# Mutating a nanobody against a DinB family protein

The target was a DinB family protein from the Bacteroidota/Chlorobiota group.

Target sequence: MNRPQPDEHAPFYKGYIETVADDVIDELETQAHAFPDFLKALPPEKADYAYAEEKWTLKELLGHIIDTERIMTYRILCISRQDPTPLPGFDENEYVKKSSYLNQDFGKLIEEFGVLRRANLYLFRSLQESELSYRGMANNCTVSVRALLFIIAGHVNHHRRIITERYL

Starting nanobody, numbered sequentially rather than by an antibody scheme: QLQLVESGGGLVQAGGSLRLSCTASGSAYAMGWFRQGPGKEREFVAVITLSGGETYYVDSVKGRFTISRDNAKNTLYLQMNSLKSEDTAVYYCAAQADDKPIDYFYWGKGTRVTVSS

Backbone model:
């Protein structure tokens, strides 16, 4: 059983991790195609839609997913290399606010997600059991490499539900 | 912006008690306490969820510390009993907002607890 134990992550991540099947690598591989396919099937006008005035458009939400995968993958890299340096958190609202995601083509953003995930899967598949168990500090909390894999997958699952429930 | 204001820190003798409070300016999915001792990294202490009231504690404080929340006042409490010198730290309130941001926790500025022997 390769699920992270409760002491492998901040309690705040439990909700993401619970959405992910035990074979996290298989789920990450499936998402590389399934999430782009889901997004491509949405009505094209939804790309600039937000379900409330202060909420992200779908472009911004997808940009946030992309940002998050970049940051979480960087943490996986550092911790799997046994780099002891504490890693900062990031302000996802400011990242989206300072981005150009609203000015980008939604189809291009969907492609970027797929390419990013496919590139990252080379790293994810390479991780040995010992590396999966390594722990580091990120955003002032202990986190394992194993937990970060589940968080990446669970974050996509979470936002797919949000899109289905709030954006359609 | 969710704002968090801690209070209740101070100087206490070993074996004594303190109650920390944290008032939030709005709703949160979960709230918790972290602490940073001299020369140490910040560590998790306790968390409570908004809807279910589930609590979770680091092992070193189980049975001595109790986290609770007054949802009507958006106020989080930490009752600290049987205090030890190793509990000396700056205690930070932390919150995860209702929209569950993946990485940005809101933090208070901290309240200092000093346990003298």
């Amino acid at each position: 059983m390769n699920r992270p134990q409760p002491d492998e992550h901040a309690p705040f991540y439990k909700g993401y991790i619970e959405t992910v099947a035990d074979d996290v690598i298989d789920e990450l591989e499936t998402q590389a195609h399934a999430f782009p396919d889901f997004l491509k099937a949405l009505p094209p006008e939804k790309a600039d839609y937000a379900y409330a005035e202060e909420k992200w458009t779908l472009k911004e939400l997808l940009g946030h997913i992309i940002d998050t995968e970049r940051i979480m993958t960087y943490r996986i890299l550092c911790i799997s290399r046994q780099d002891p340096t504490p890693l900062p958190g990031f302000d996802e609202n400011e990242y989206v606010k300072k981005s150009s995601y609203l000015n980008q083509d939604f189809g291009k953003l969907i492609e970027e997600f797929g390419v990013l995930r496919r590139a990252n899967l080379y790293l994810f598949r390479s991780l040995q059991e010992s590396e999966l168990s390594y722990r580091g500090m990120a955003n002032n909390c202990t986190v394992s490499v194993r937990a970060l894999l589940f968080i990446i997958a669970g974050h996509v699952n979470h936002h797919r539900r949000i899109i289905t429930e709030r954006y359609l | 912006q969710l704002q968090l204001v801690e209070s209740g820190g101070g100087l206490v003798q070993a074996g004594g008690s303190l109650r920390l409070s944290c008032t939030a300016s709005g709703s949160a999915y979960a709230m918790g306490w972290f602490r940073q001792g001299p020369g140490k990294e910040r560590e998790f202490v306790a968390v409570i969820t908004l809807s279910g009231g589930e609590t979770y504690y680091v092992d070193s404080v189980k049975g001595r510390f109790t986290i609770s929340r007054d949802n009507a006042k958006n106020t989080l409490y930490l009752q600290m009993n049987s205090l030890k010198s190793e509990d000396t730290a700056v205690y930070y309130c932390a919150a995860q907002a209702d929209d569950k941001p993946i990485d940005y926790f809101y933090w208070g500025k901290g309240t200092r607890v000093t346990v003298s022997s």

All structures and binding outcomes here were computed, and none was measured.

## Candidate 1: E54->T, I102->P, D103->E

In terms of binding, E54->T, I102->P and D103->E presumably made the nanobody inferior to the starting design, which remained the reference. The binder's E54, in CDR2, had formed a salt bridge with target K14. In CDR3, I102 had rested against target Y13, Y16 and M72, while D103 paired with target R75. The candidate could not be placed reliably, so no single mutation could be blamed.

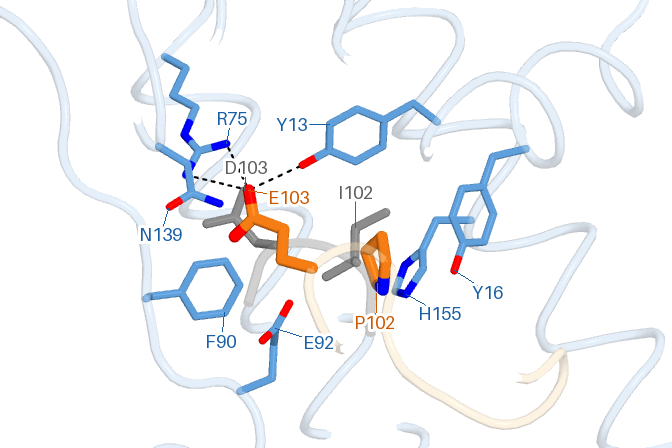
Binder D103->E and I102->P, with old side chains gray, new ones orange, and target residues including Y13, Y16 and R75 blue. In every panel, a dashed line is a polar contact in that particular model; some don't hold up in repeat predictions, and the text doesn't count them.

## Candidate 2: K100->S, I102->L, D103->R

Against the reference, K100->S, I102->L and D103->R likely lost on binding. The binder's K100 had hydrogen-bonded to target Y16 through its backbone, but no dependable complex emerged for comparison. Replacing the acidic partner of target R75 with another positive charge was a plausible cause.

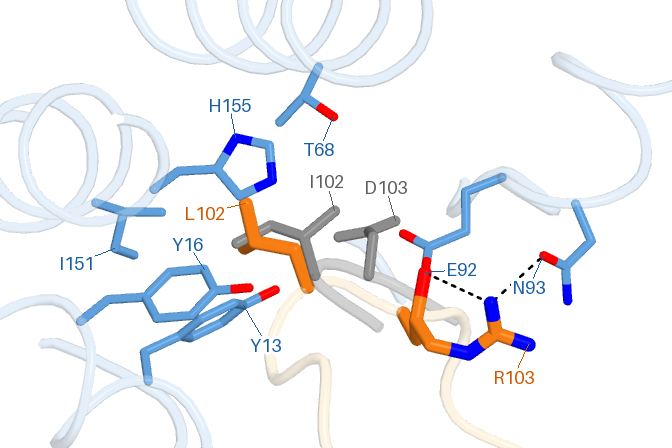
Binder I102->L and D103->R with target Y13, Y16 and E92.

## Candidate 3: I102->P, D103->E

With I102->P and D103->E applied, binding was predicted to go down. The placement was again uncertain, although binder E54 was intact. The CDR3 pair was thus enough to hurt this particular sequence, for reasons the contacts did not reveal.

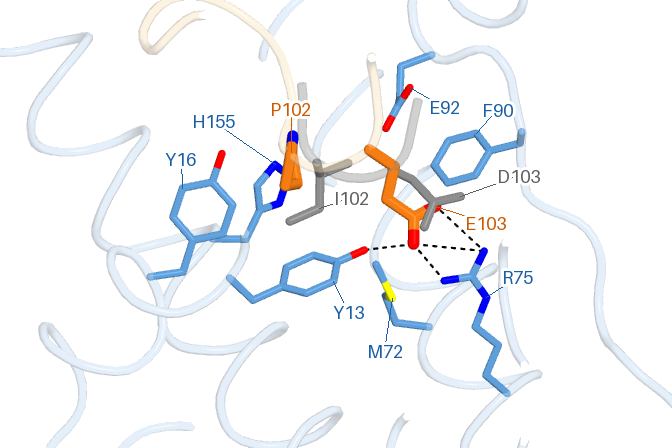
Binder D103->E and I102->P with target Y13, M72 and R75.

## Candidate 4: K100->L, Y104->F, F105->H

For binding, K100->L, Y104->F and F105->H presumably left the nanobody on par with the reference, which was retained. The binder shifted: L100 lacked the backbone bond to target Y16, and H105 gave up the packing against target F12 and Y13. Binder residue 104 moved from target D91 and E92 onto F12, perhaps compensating with its ring.

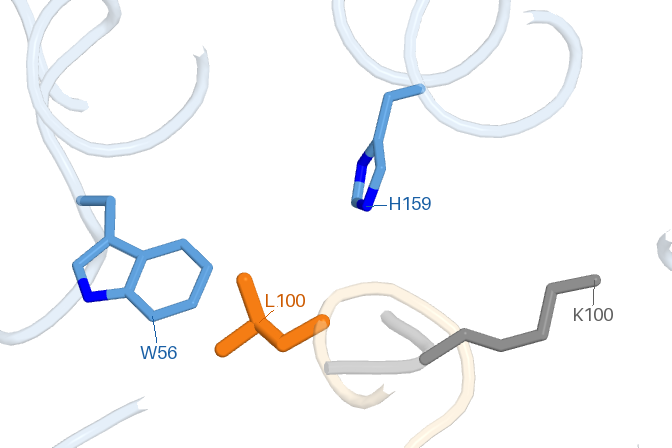
Binder K100->L with target W56 and H159, the old binder superimposed on the new pose.

## Candidate 5: A30->F, D103->E, Y104->F

Against the reference, A30->F, D103->E and Y104->F likely won on binding. In CDR1, F30 offered target F12 a ring in place of a methyl group. The longer binder E103 kept the salt bridge to target R75 and added packing against Y13, while binder F104 traded target D91 for E92 and N93. Binder D98 also gained a salt bridge to target R166. The contributions could not be separated, and all three mutations entered the reference.

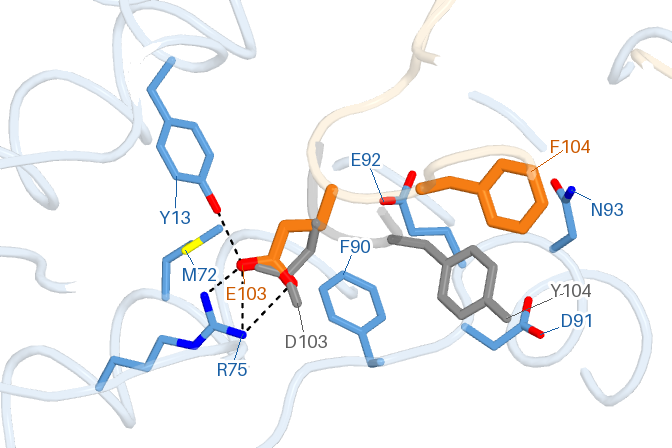
Binder D103->E and Y104->F with target Y13, R75, E92 and N93.

## Candidate 6: D99->Q, E103->Y

With D99->Q and E103->Y applied, predicted binding fell sharply. Binder D99 had formed salt bridges with target K55 and R166, and binder E103 with target R75. No reliable complex was found, plausibly because neutral side chains could not replace those charge pairs.

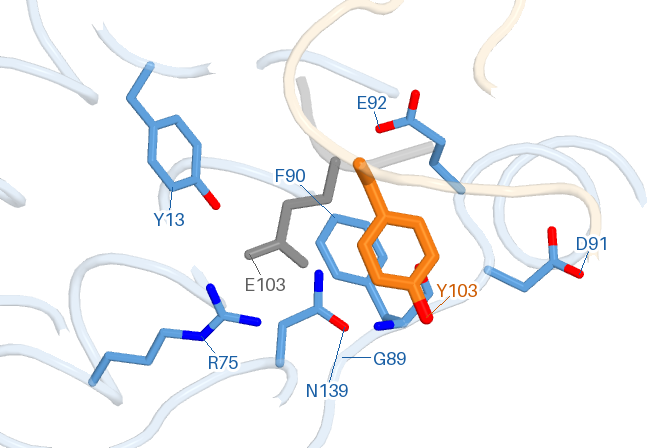
Binder E103->Y with target Y13, R75 and F90.

## Candidate 7: K100->D, P101->A

In binding terms, K100->D and P101->A presumably made the nanobody superior to the reference. Binder K100 had bonded to target Y16 and H158 through its backbone, whereas D100 formed a salt bridge with target K55, suggesting that an acid suited this neighborhood. Binder A101 gave up proline's packing against target W56, H64 and E92 but took over the backbone bond to Y16. Both mutations were carried forward.

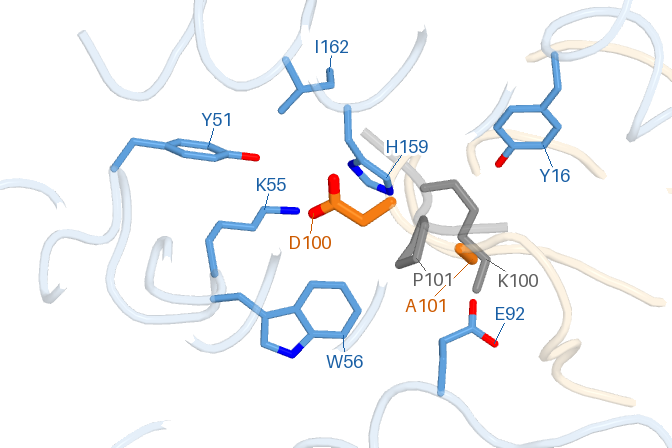
Binder K100->D and P101->A with target Y16, K55 and W56.

## Candidate 8: V47->M, Q96->V, E103->S

Against the reference, V47->M, Q96->V and E103->S likely lost heavily on binding. The binder's framework M47 reached target F12 as well as P11, while V96 lost a glancing contact with F12. Binder S103 hydrogen-bonded to target E92 but no longer reached R75, Y13, M72 or F90. Losing that network probably mattered most.

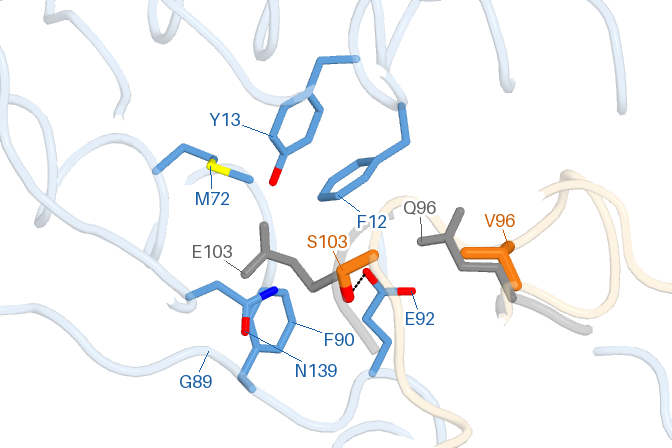
Binder E103->S and Q96->V with target F12, Y13 and E92.

## Candidate 9: D99->Q, A101->Y, E103->K

With D99->Q, A101->Y and E103->K applied, binding was expected to drop steeply. The binder lost the acids that had paired with target R166 and R75, and gained bulk where its A101 had bonded to target Y16. Lysine may have been repelled by target R75, though there was no trustworthy pose to inspect.

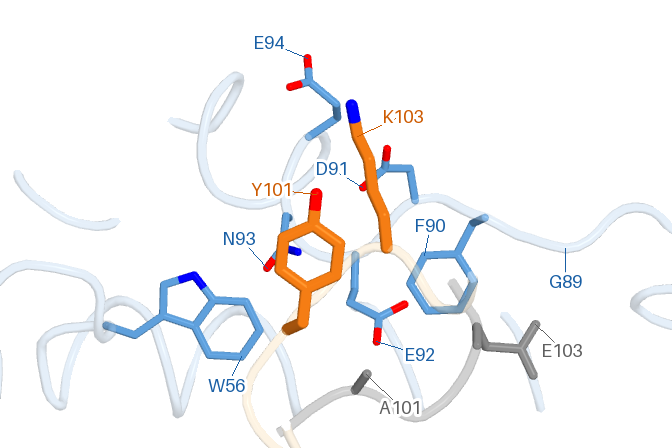
Binder E103->K and A101->Y superimposed on the earlier pose, with target W56, F90 and E92.

## Candidate 10: F30->L, I102->N

For binding, F30->L and I102->N presumably made the nanobody far inferior to the reference. Binder L30 lost hold of target F12. Binder N102 gained a backbone bond to target Y13 but stopped packing against Y13, T68 and M72. The missing ring, a polar amide in largely nonpolar surroundings, or both could have been responsible.

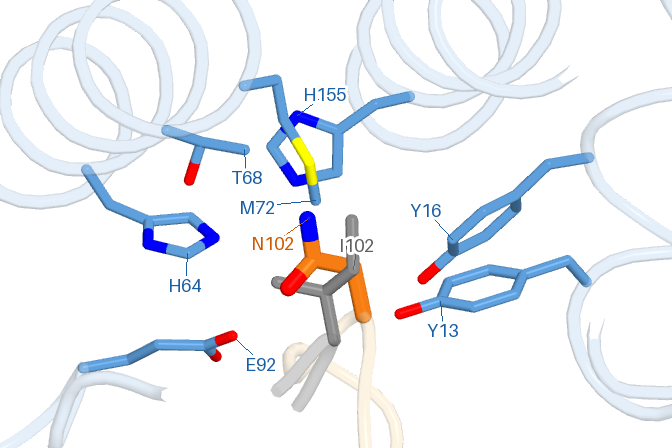
Binder I102->N with target Y13, Y16, T68 and M72.

## Candidate 11: V47->L, I102->G

Against the reference, V47->L and I102->G likely tied on binding, and neither was kept. Binder L47 touched target P11 as valine had. Binder G102 only grazed target Y16 and E92, so isoleucine's broad packing appeared dispensable, although a new contact between binder E41 and target P86 may have offset its loss.

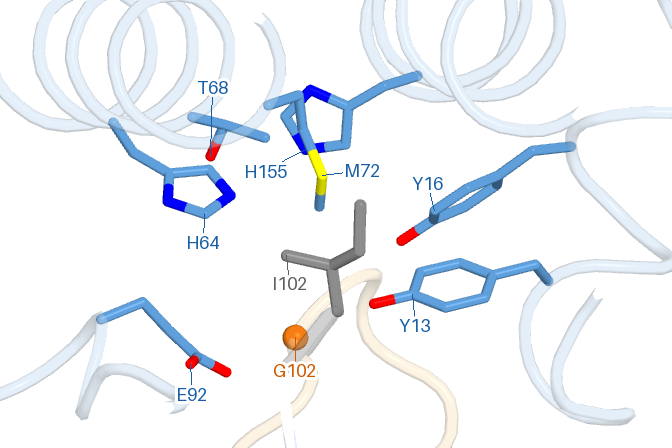
Binder I102->G with target Y13, Y16 and E92.

## Candidate 12: D100->N, E103->A

With D100->N and E103->A applied, computed binding went far down. Binder N100 lay against target W56 and H159 but lost the salt bridge to K55. Binder A103 kept only its backbone bond to target E92. These contacts apparently could not make up for the two missing carboxylates.

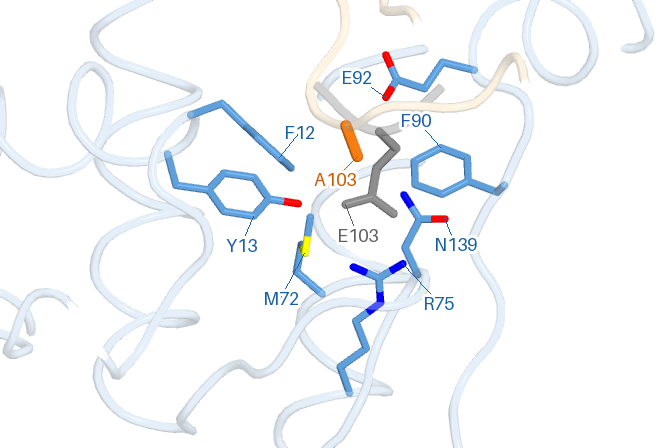
Binder E103->A with target Y13, R75 and E92.

## Candidate 13: G52->S, Q96->I

In terms of binding, G52->S and Q96->I presumably made the nanobody superior to the reference. At the base of CDR3, I96 packed against target F12, which glutamine had only brushed. Binder residue 52 made no lasting contact in either form, so the nonpolar contact with the ring seemed the likelier cause. Both mutations were kept, even though binder I102 drew away from target T68 and M72.

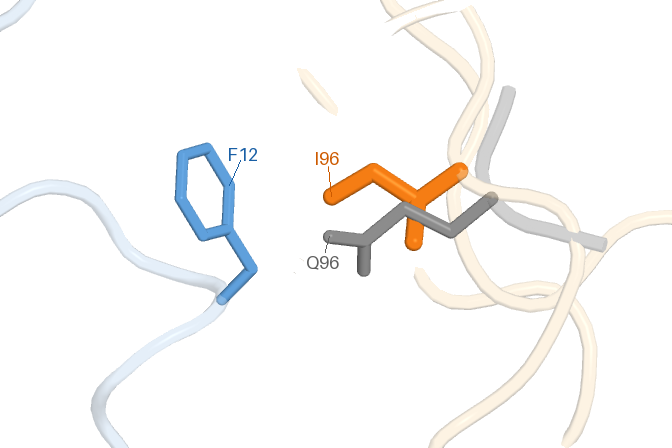
Binder Q96->I with target F12.

## Candidate 14: D99->E, I102->P

Against the reference, D99->E and I102->P likely won on binding, and both were carried forward. Binder E99 lost the salt bridge to target R166, stayed against H158 and made a backbone bond to Y16. Binder P102 still packed against target Y13 and Y16, but without the backbone bond to E92, as expected of a residue lacking an amide hydrogen. Binder D100 exchanged target K55 for H158 and H159.

The same P102 and E103 pair had fared poorly in candidate 3. The mutations acquired since then may have let the loop accommodate proline.

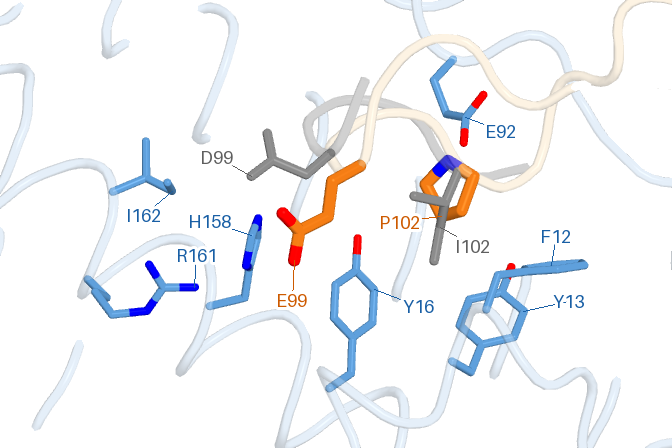
Binder I102->P and D99->E with target Y13, Y16 and H158.

## Candidate 15: F30->N, P102->D

With F30->N and P102->D applied, predicted binding fell greatly. The binder shifted, and its N30 lost target F12. Binder D102 hydrogen-bonded to target Y16, H64 and H155 but sat close to the similarly charged E92. Repulsion and lost aromatic packing plausibly outweighed the new bonds.

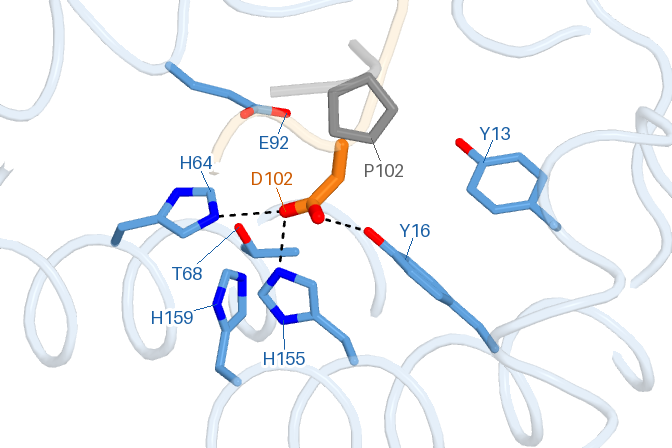
Binder P102->D with target Y16, H64, E92 and H155.

## Candidate 16: T49->E, L50->V, A97->V

For binding, T49->E, L50->V and A97->V presumably made the nanobody superior to the reference, and all three were adopted. These binder positions, two in CDR2 and one in CDR3, had no stable target contact before or after. Binder E103 regained a hydrogen bond to target N139, hinting at an indirect effect, but the contacts did not otherwise explain the gain.

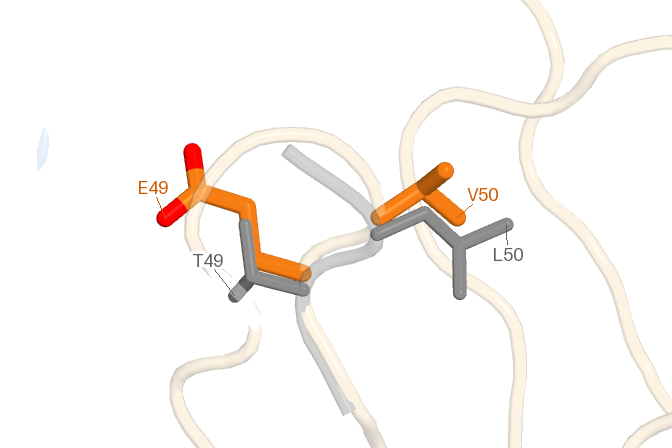
Binder T49->E and L50->V, with no target residue near enough to draw.

## Candidate 17: D100->N, A101->N, E103->I

Against the reference, D100->N, A101->N and E103->I likely lost on binding by a wide margin. Binder D100 had engaged target H64, H158 and H159, and binder A101 had touched target E92. No credible pose remained, perhaps chiefly because isoleucine could not reproduce glutamate's polar bonds to target R75, Y13 and N139.

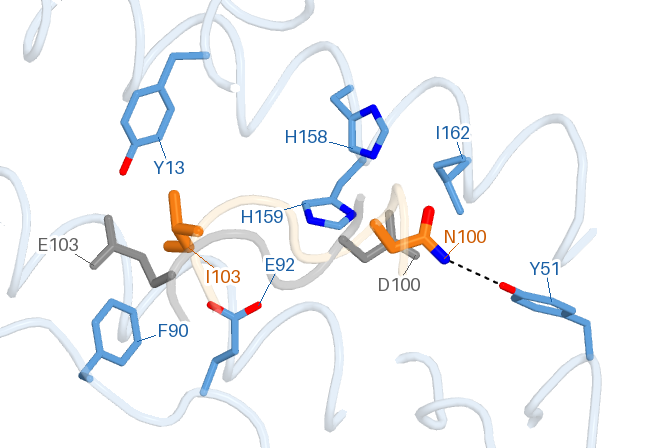
Binder E103->I and D100->N with target Y13, F90, H158 and H159.

## The final design

Candidate 16 was the best overall, with a confidently modelled interface and far better predicted binding than the start. It carried A30->F, T49->E, L50->V, G52->S, Q96->I, A97->V, D99->E, K100->D, P101->A, I102->P, D103->E and Y104->F.

Final sequence: QLQLVESGGGLVQAGGSLRLSCTASGSAYFMGWFRQGPGKEREFVAVIEVSSGETYYVDSVKGRFTISRDNAKNTLYLQMNSLKSEDTAVYYCAAIVDEDAPEFFYWGKGTRVTVSS

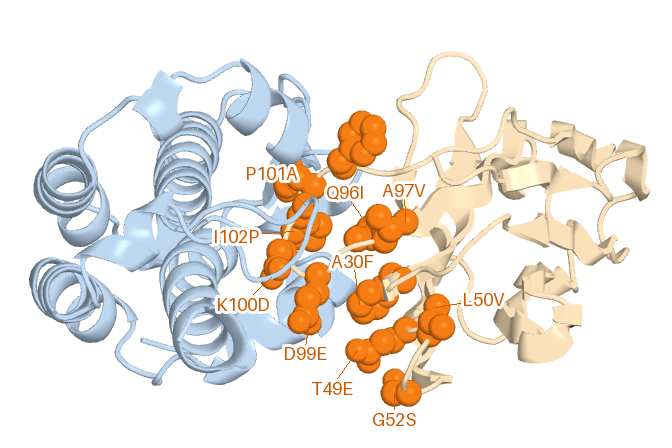
The final complex, with the target pale blue, the binder pale orange and side chains that differ from the start as orange spheres.

## What this target wants from a binder

Above all, the predictions favored an acid at binder position 103, where glutamate paired with target R75, hydrogen-bonded to Y13 and N139, and packed against M72 and F90. Every candidate without an acid there lost, although each also carried other mutations.

They also favored nonpolar cover for target P11 and F12, supplied by binder F30, F44, V47, Y56, I96 and F105. Along CDR3, the preferred combination had acids at 99 and 100 near target H158, alanine at 101, and F104 bonded through its backbone to target E92. Binder position 102 depended on context: isoleucine served, glycine was tolerated, and proline fitted against target Y13 and Y16 in the later sequence.

The changes to avoid, judging from mutations made in groups, were removing the binder's acids at 99, 100 or 103, giving up the ring at 30, and placing asparagine or aspartate at 102 beside target E92.